# Mutating a minibinder against phosphoribosylformylglycinamidine cyclo-ligase

The target was phosphoribosylformylglycinamidine cyclo-ligase from *Clostridium botulinum*.

Target sequence: MGEVLLTPTKIYVKPILKLLERFEIKGMAHITGGGFFENIPRMFKEDLTAVIDKNSFEVPDIFKHLMSLGVKEEHMFNTFNMGLGFILCIKEEDKDNILKALKELGERAYHIGNVEAGGAGVCLK

Starting binder: QRRPLLVFSALLSAPRARELARQVARRFPRAEVEVEEDPATGRAEITIEFDARDYELVRFVMDYVFN

All structures and outcomes here were computed, and none was verified in the laboratory.

## Step 1: R43→F

Binder R43, on the third strand, hydrogen-bonded to target T32. With phenylalanine there, predicted binding was reduced, and the starting design remained the baseline. The variant could not be placed reliably, but a phenyl ring cannot form that hydrogen bond, which may explain the loss.

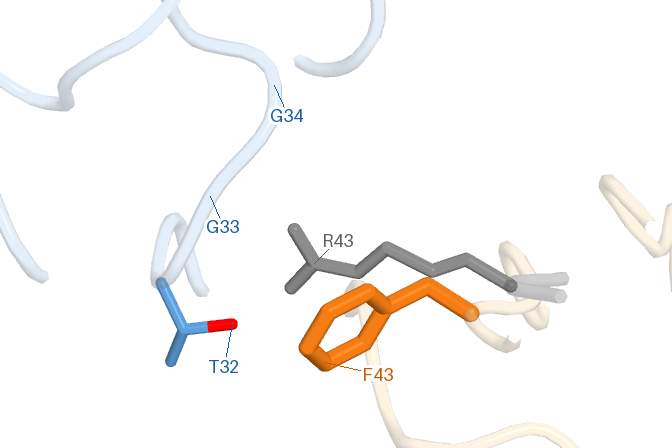
R43→F beside target T32, G33 and G34, with the old side chain gray, the new one orange and target residues blue. These views use one predicted model apiece and draw its polar contacts as dashes; the text goes by what most predictions agree on, which may be fewer bonds.

## Step 2: F8→M

Binder F8, on the first strand, rested against target M28. Methionine was predicted to destabilize the complex severely and was dropped. No dependable binding geometry emerged; the site probably suited a broad, rigid ring better than a flexible chain.

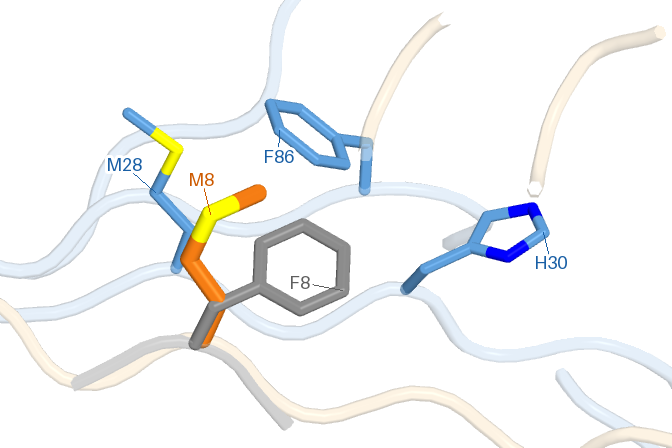
F8→M with target M28, H30 and F86.

## Step 3: S9→P and E36→D

First-strand S9 made backbone hydrogen bonds with target M28 and H30 and touched target R42, which formed a salt bridge with the binder's second-strand E36. The pair came out behind in the prediction and was discarded, its placement uncertain. Proline lacks the amide hydrogen used in strand pairing, and aspartate has less reach than glutamate, so either could have been responsible.

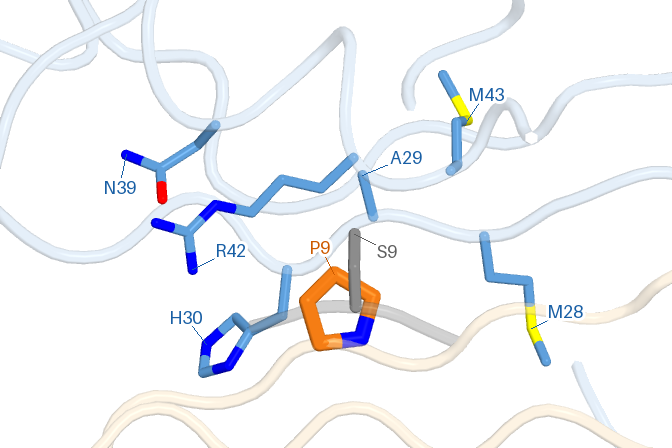
S9→P among target residues including M28, H30 and R42.

## Step 4: A10→L

Binder A10, on the first strand, lay against target H30. Leucine brought a large predicted loss and was not kept. Its contacts could not be assigned with confidence, but the space beside the histidine may have admitted only a small side chain.

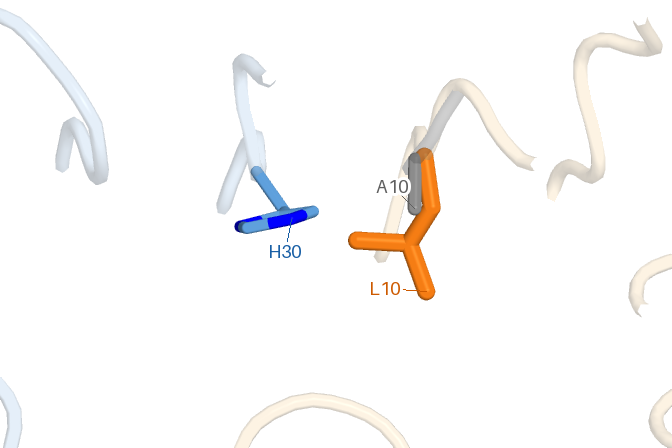
A10→L near target H30, with the variant overlaid on the earlier design's pose.

## Step 5: L6→D and A10→H

On the binder's first strand, L6 touched target I25 and M28, and A10 touched target H30. The double mutant was far inferior by the score, leaving the baseline in place. It had no well-defined position on the target. A charge on a nonpolar patch and crowding at position 10 were both plausible causes.

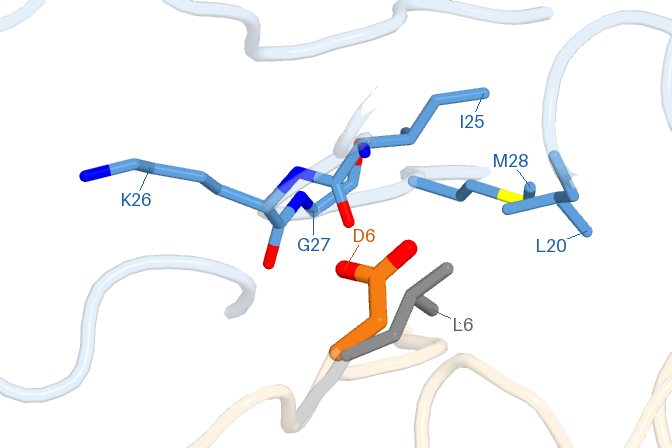
L6→D near target L20, I25 and M28, superimposed on the earlier design's pose.

## Step 6: V7→F and E36→D

Binder V7 paired its backbone with target K26 and M28 and contacted target M43 and K45, while binder E36 bridged to target R42. Predicted binding was greatly reduced, and both mutations were dropped. With no trustworthy model of the complex, the cause stayed open: the ring may have been too bulky, or the acid too short.

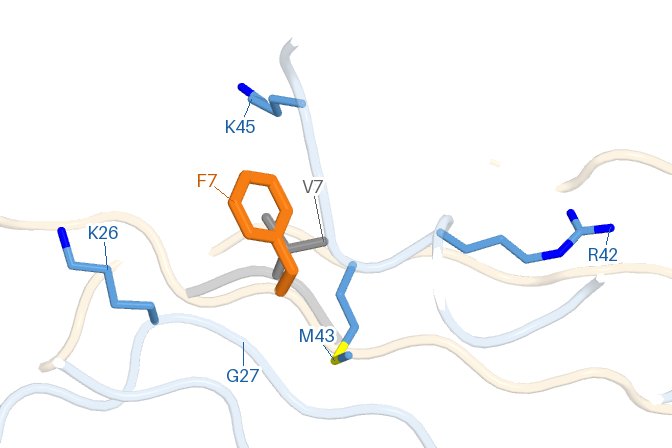
V7→F with target K26, G27, R42, M43 and K45.

## Step 7: S9→T

Binder S9 paired with the backbone of target M28 and H30 and leaned on target R42. Threonine was predicted to stabilize the complex and entered the baseline. It retained those interactions, added contact with target A29 and N39, and hydrogen-bonded to N39. Its branched side chain probably filled the site better while favoring the strand conformation.

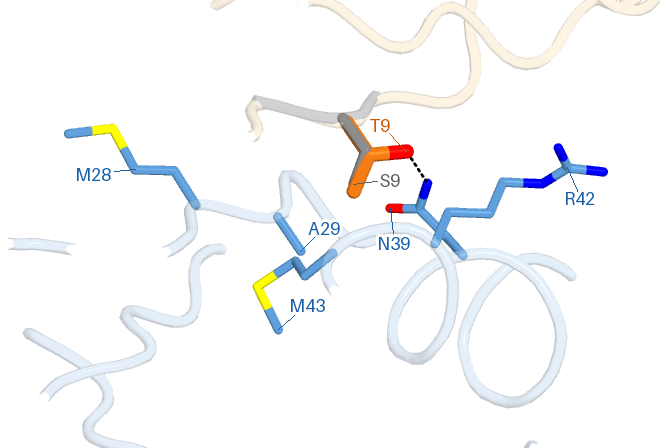
S9→T with target M28, A29, N39, R42 and M43.

## Step 8: E56→R

Binder E56, on the second helix, had no lasting contact with the target. Arginine came out far behind in the prediction and was rejected. The variant's placement was unreliable, and direct contacts did not explain the result.

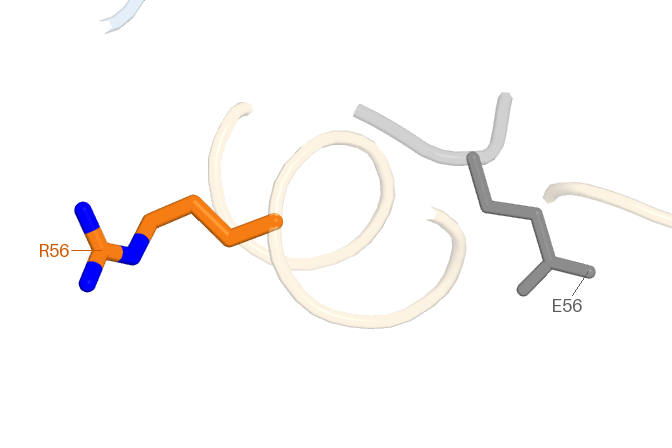
E56→R overlaid on the earlier design's pose, with no target residue near enough to draw.

## Step 9: E45→T and Y55→R

The binder's third-strand E45 hydrogen-bonded to target N39 and formed a salt bridge with target R42. Its second-helix Y55 touched target L20 and E21 and hydrogen-bonded to the L20 backbone. Together the mutations gave a predicted gain, and both were carried forward.

T45 still touched target R42, and R55 still touched target L20 and E21, although the old polar bonds were gone. Binder V58 also gained contact with target M28. A positive charge near E21 may have helped, but neither mutation was tested alone.

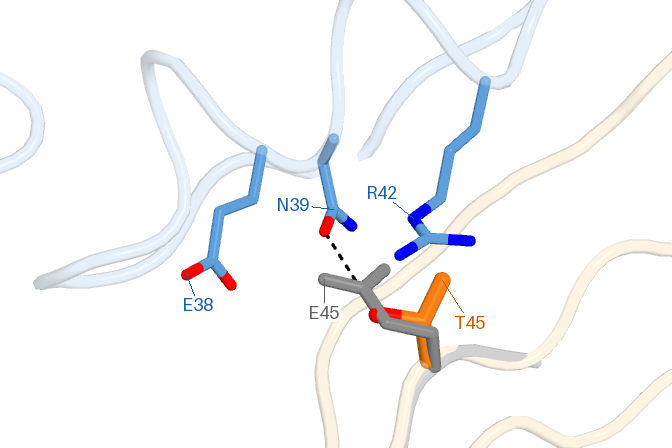
E45→T with target E38, N39 and R42.

## Step 10: R43→S and V65→Q

Binder R43 now hydrogen-bonded to the backbone of target G33, and second-helix V65 lay against target H30. The pair was predicted to destabilize the complex strongly and was set aside.

S43 made no sustained target contact, while Q65 touched and hydrogen-bonded to H30. Binder R55 gained a bond to the target L20 backbone, and binder V58 lost target M28. Losing arginine's reach or a nonpolar neighbor for H30 could each have mattered.

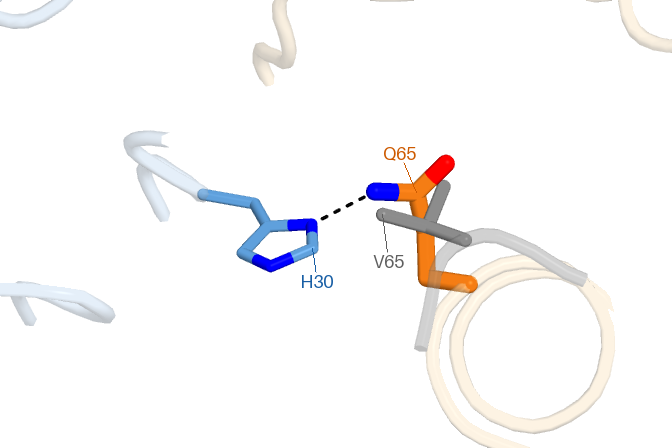
V65→Q beside target H30.

## Step 11: D63→E

Binder D63, on the second helix, only grazed target V13. Predicted binding was essentially unchanged with glutamate, so aspartate stayed. The longer acid made the same marginal contact, suggesting that length mattered little here.

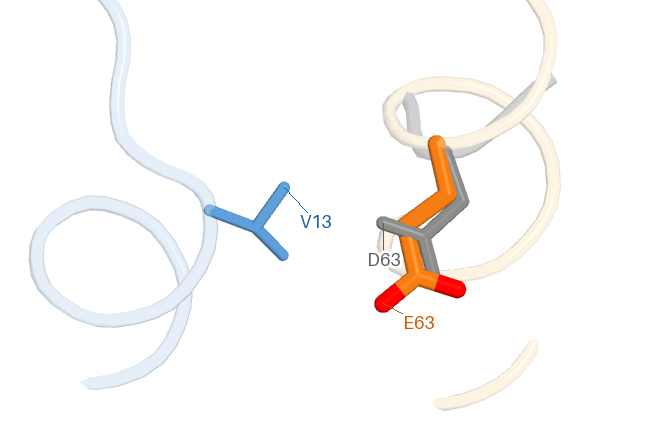
D63→E beside target V13.

## Step 12: R55→D

Binder R55 lay across target L20 and E21. Aspartate was inferior by the score, and arginine was retained. D55 touched target L17 instead, and binder V58 lost target M28. Unlike tyrosine or arginine, the short acid probably could not span this patch, and E21 may have repelled it.

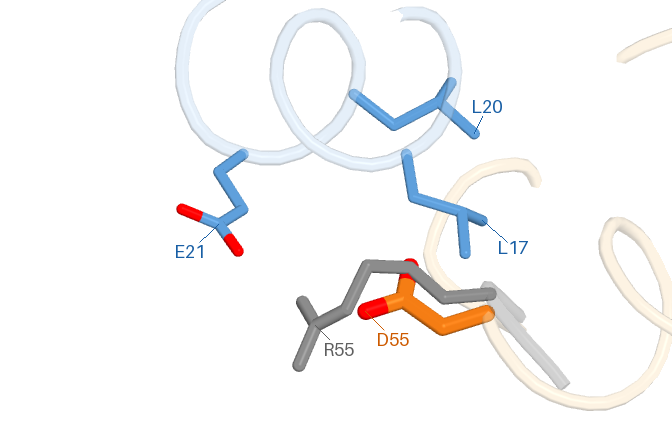
R55→D with target L17, L20 and E21.

## Step 13: F66→L

Binder F66, near the end of the second helix, contacted target I11, H30 and F86. Predicted binding was improved by leucine, which joined the baseline. L66 touched only I11, but binder F8 now reached target F86. The smaller residue may have let the strand's ring settle more closely against the target.

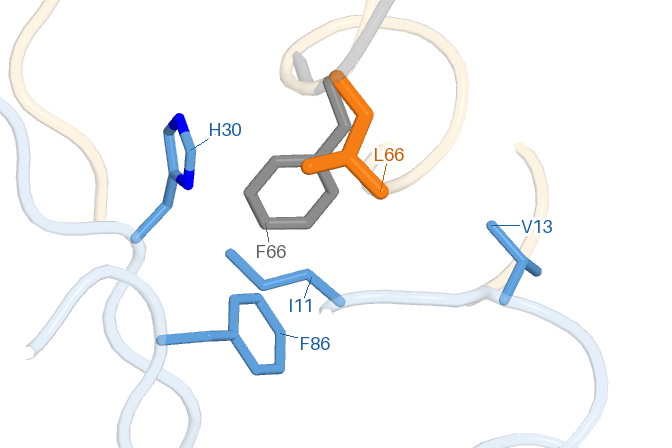
F66→L with target I11, V13, H30 and F86.

## Step 14: F8→M and L11→D

On the binder's first strand, F8 contacted target M28 and F86, and the L11 backbone hydrogen-bonded to target T32 and N39. The combination produced a predicted loss and was not adopted.

D11 formed hydrogen bonds with target H30, T32, G33 and G34, but M8 touched only M28. Binder T9 lost target N39, and binder R43 lost its bond to G33. The new bonds apparently did not offset these losses; F8→M, unfavorable alone in step 2, was a likely contributor.

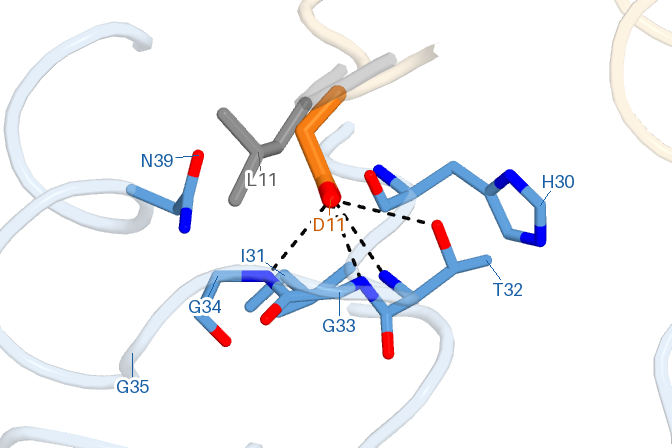
L11→D with target H30 through G35 and N39.

## Step 15: V58→F

Binder V58, on the second helix, nestled among target L17, L20 and M28. Phenylalanine came out behind in the prediction, so valine remained. The ring additionally reached target V13 and I16, but binder F8, E49 and R59 lost target F86, K45 and V13, respectively. The added bulk probably disturbed the fit elsewhere.

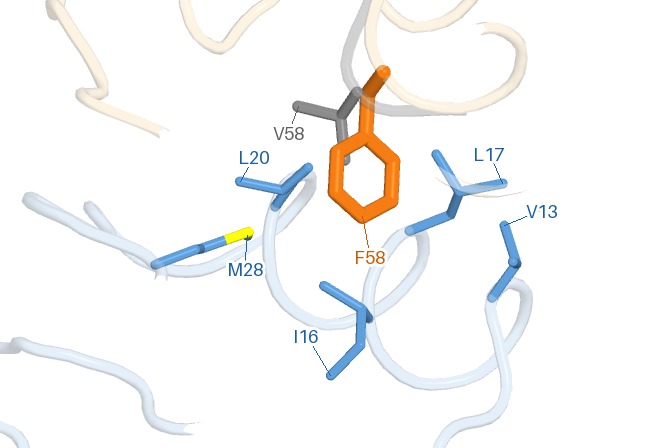
V58→F with target V13, I16, L17, L20 and M28.

## Step 16: D63→E

This mutation recurred on the baseline containing L66, where binder D63 still brushed target V13. The variant came out about level in the prediction and was not taken up. Glutamate again scarcely met V13, consistent with a peripheral position.

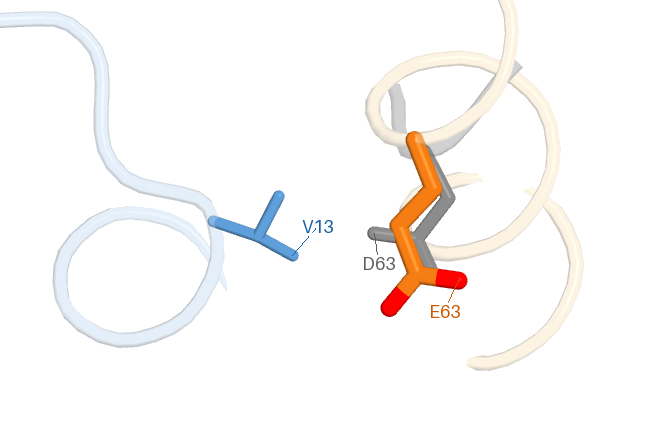
D63→E next to target V13.

## Step 17: T45→R

Binder T45 rested on target R42. Arginine was predicted to destabilize the complex, and threonine was kept. R45 formed a salt bridge with target E38 and a hydrogen bond with target N39, but sat close to the positive R42. Binder T9 and R43 lost their bonds to target N39 and G33. Repulsion and the displaced bonds probably outweighed the new interactions.

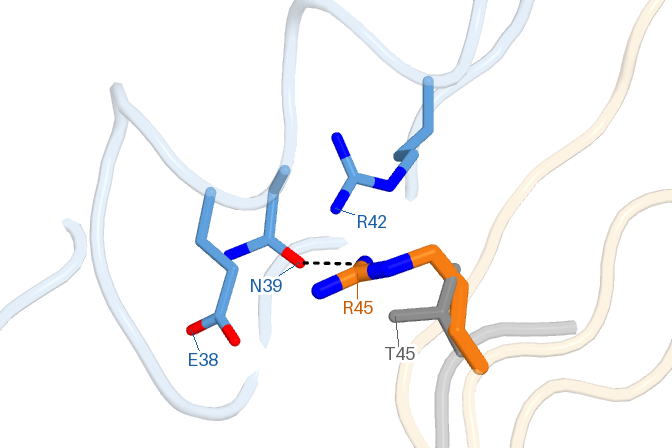
T45→R with target E38, N39 and R42.

## Step 18: V61→A

Binder V61, on the second helix, made no persistent target contact. Alanine left predicted binding about the same, and the baseline stood. A61 likewise stayed clear of the target, and a new bond from the binder T9 backbone to target N39 brought no evident benefit.

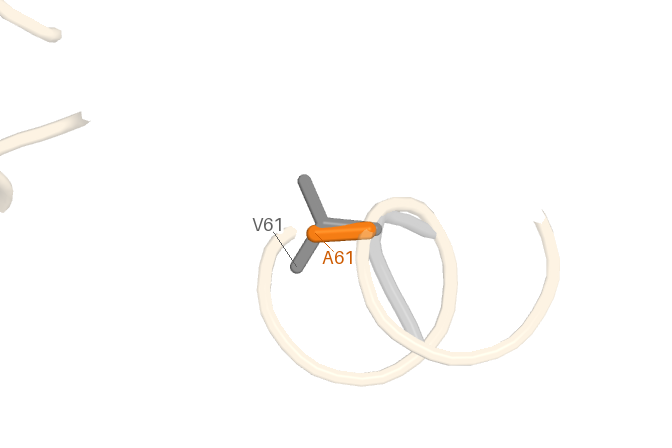
V61→A, with no target residue close enough to show.

## The final design

The best design carried S9→T, E45→T, Y55→R and F66→L. It came out far ahead of the start in the prediction, with a confidently modelled interface.

Final binder: QRRPLLVFTALLSAPRARELARQVARRFPRAEVEVEEDPATGRATITIEFDARDRELVRFVMDYVLN

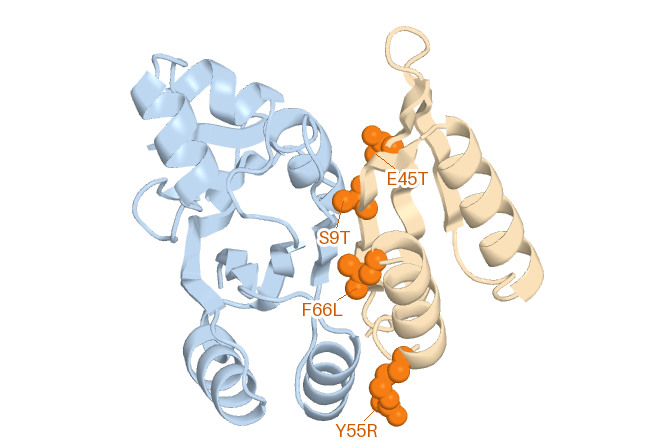
The whole final complex, with the target pale blue, the binder pale orange and side chains that differ from the start as orange spheres.

## What the target wants from a binder

The predictions favored a binder strand paired through positions 7 and 9 with the backbone of target K26, M28 and H30. Along it, they preferred an aromatic ring at 8, threonine at 9 and a small residue at 10, with aliphatic L6 and V7 retained. Nearby, the best design kept binder R43 bonded to target G33, and binder E36 and E49 in salt bridges with target R42 and K45.

On the second helix, the favored design set nonpolar V58, M62, V65 and L66 against the target surface formed by I11, V13, I16, L17, L20, M28, H30 and F86. A long side chain at binder position 55 and a compact, neutral one at 45 were favored in combination.

The predictions argued against phenylalanine at binder positions 43, 58 and 66, bulk at 10, aspartate at 55, and arginine at 45 or 56. Extra contacts at one position tended not to pay when they displaced those at others.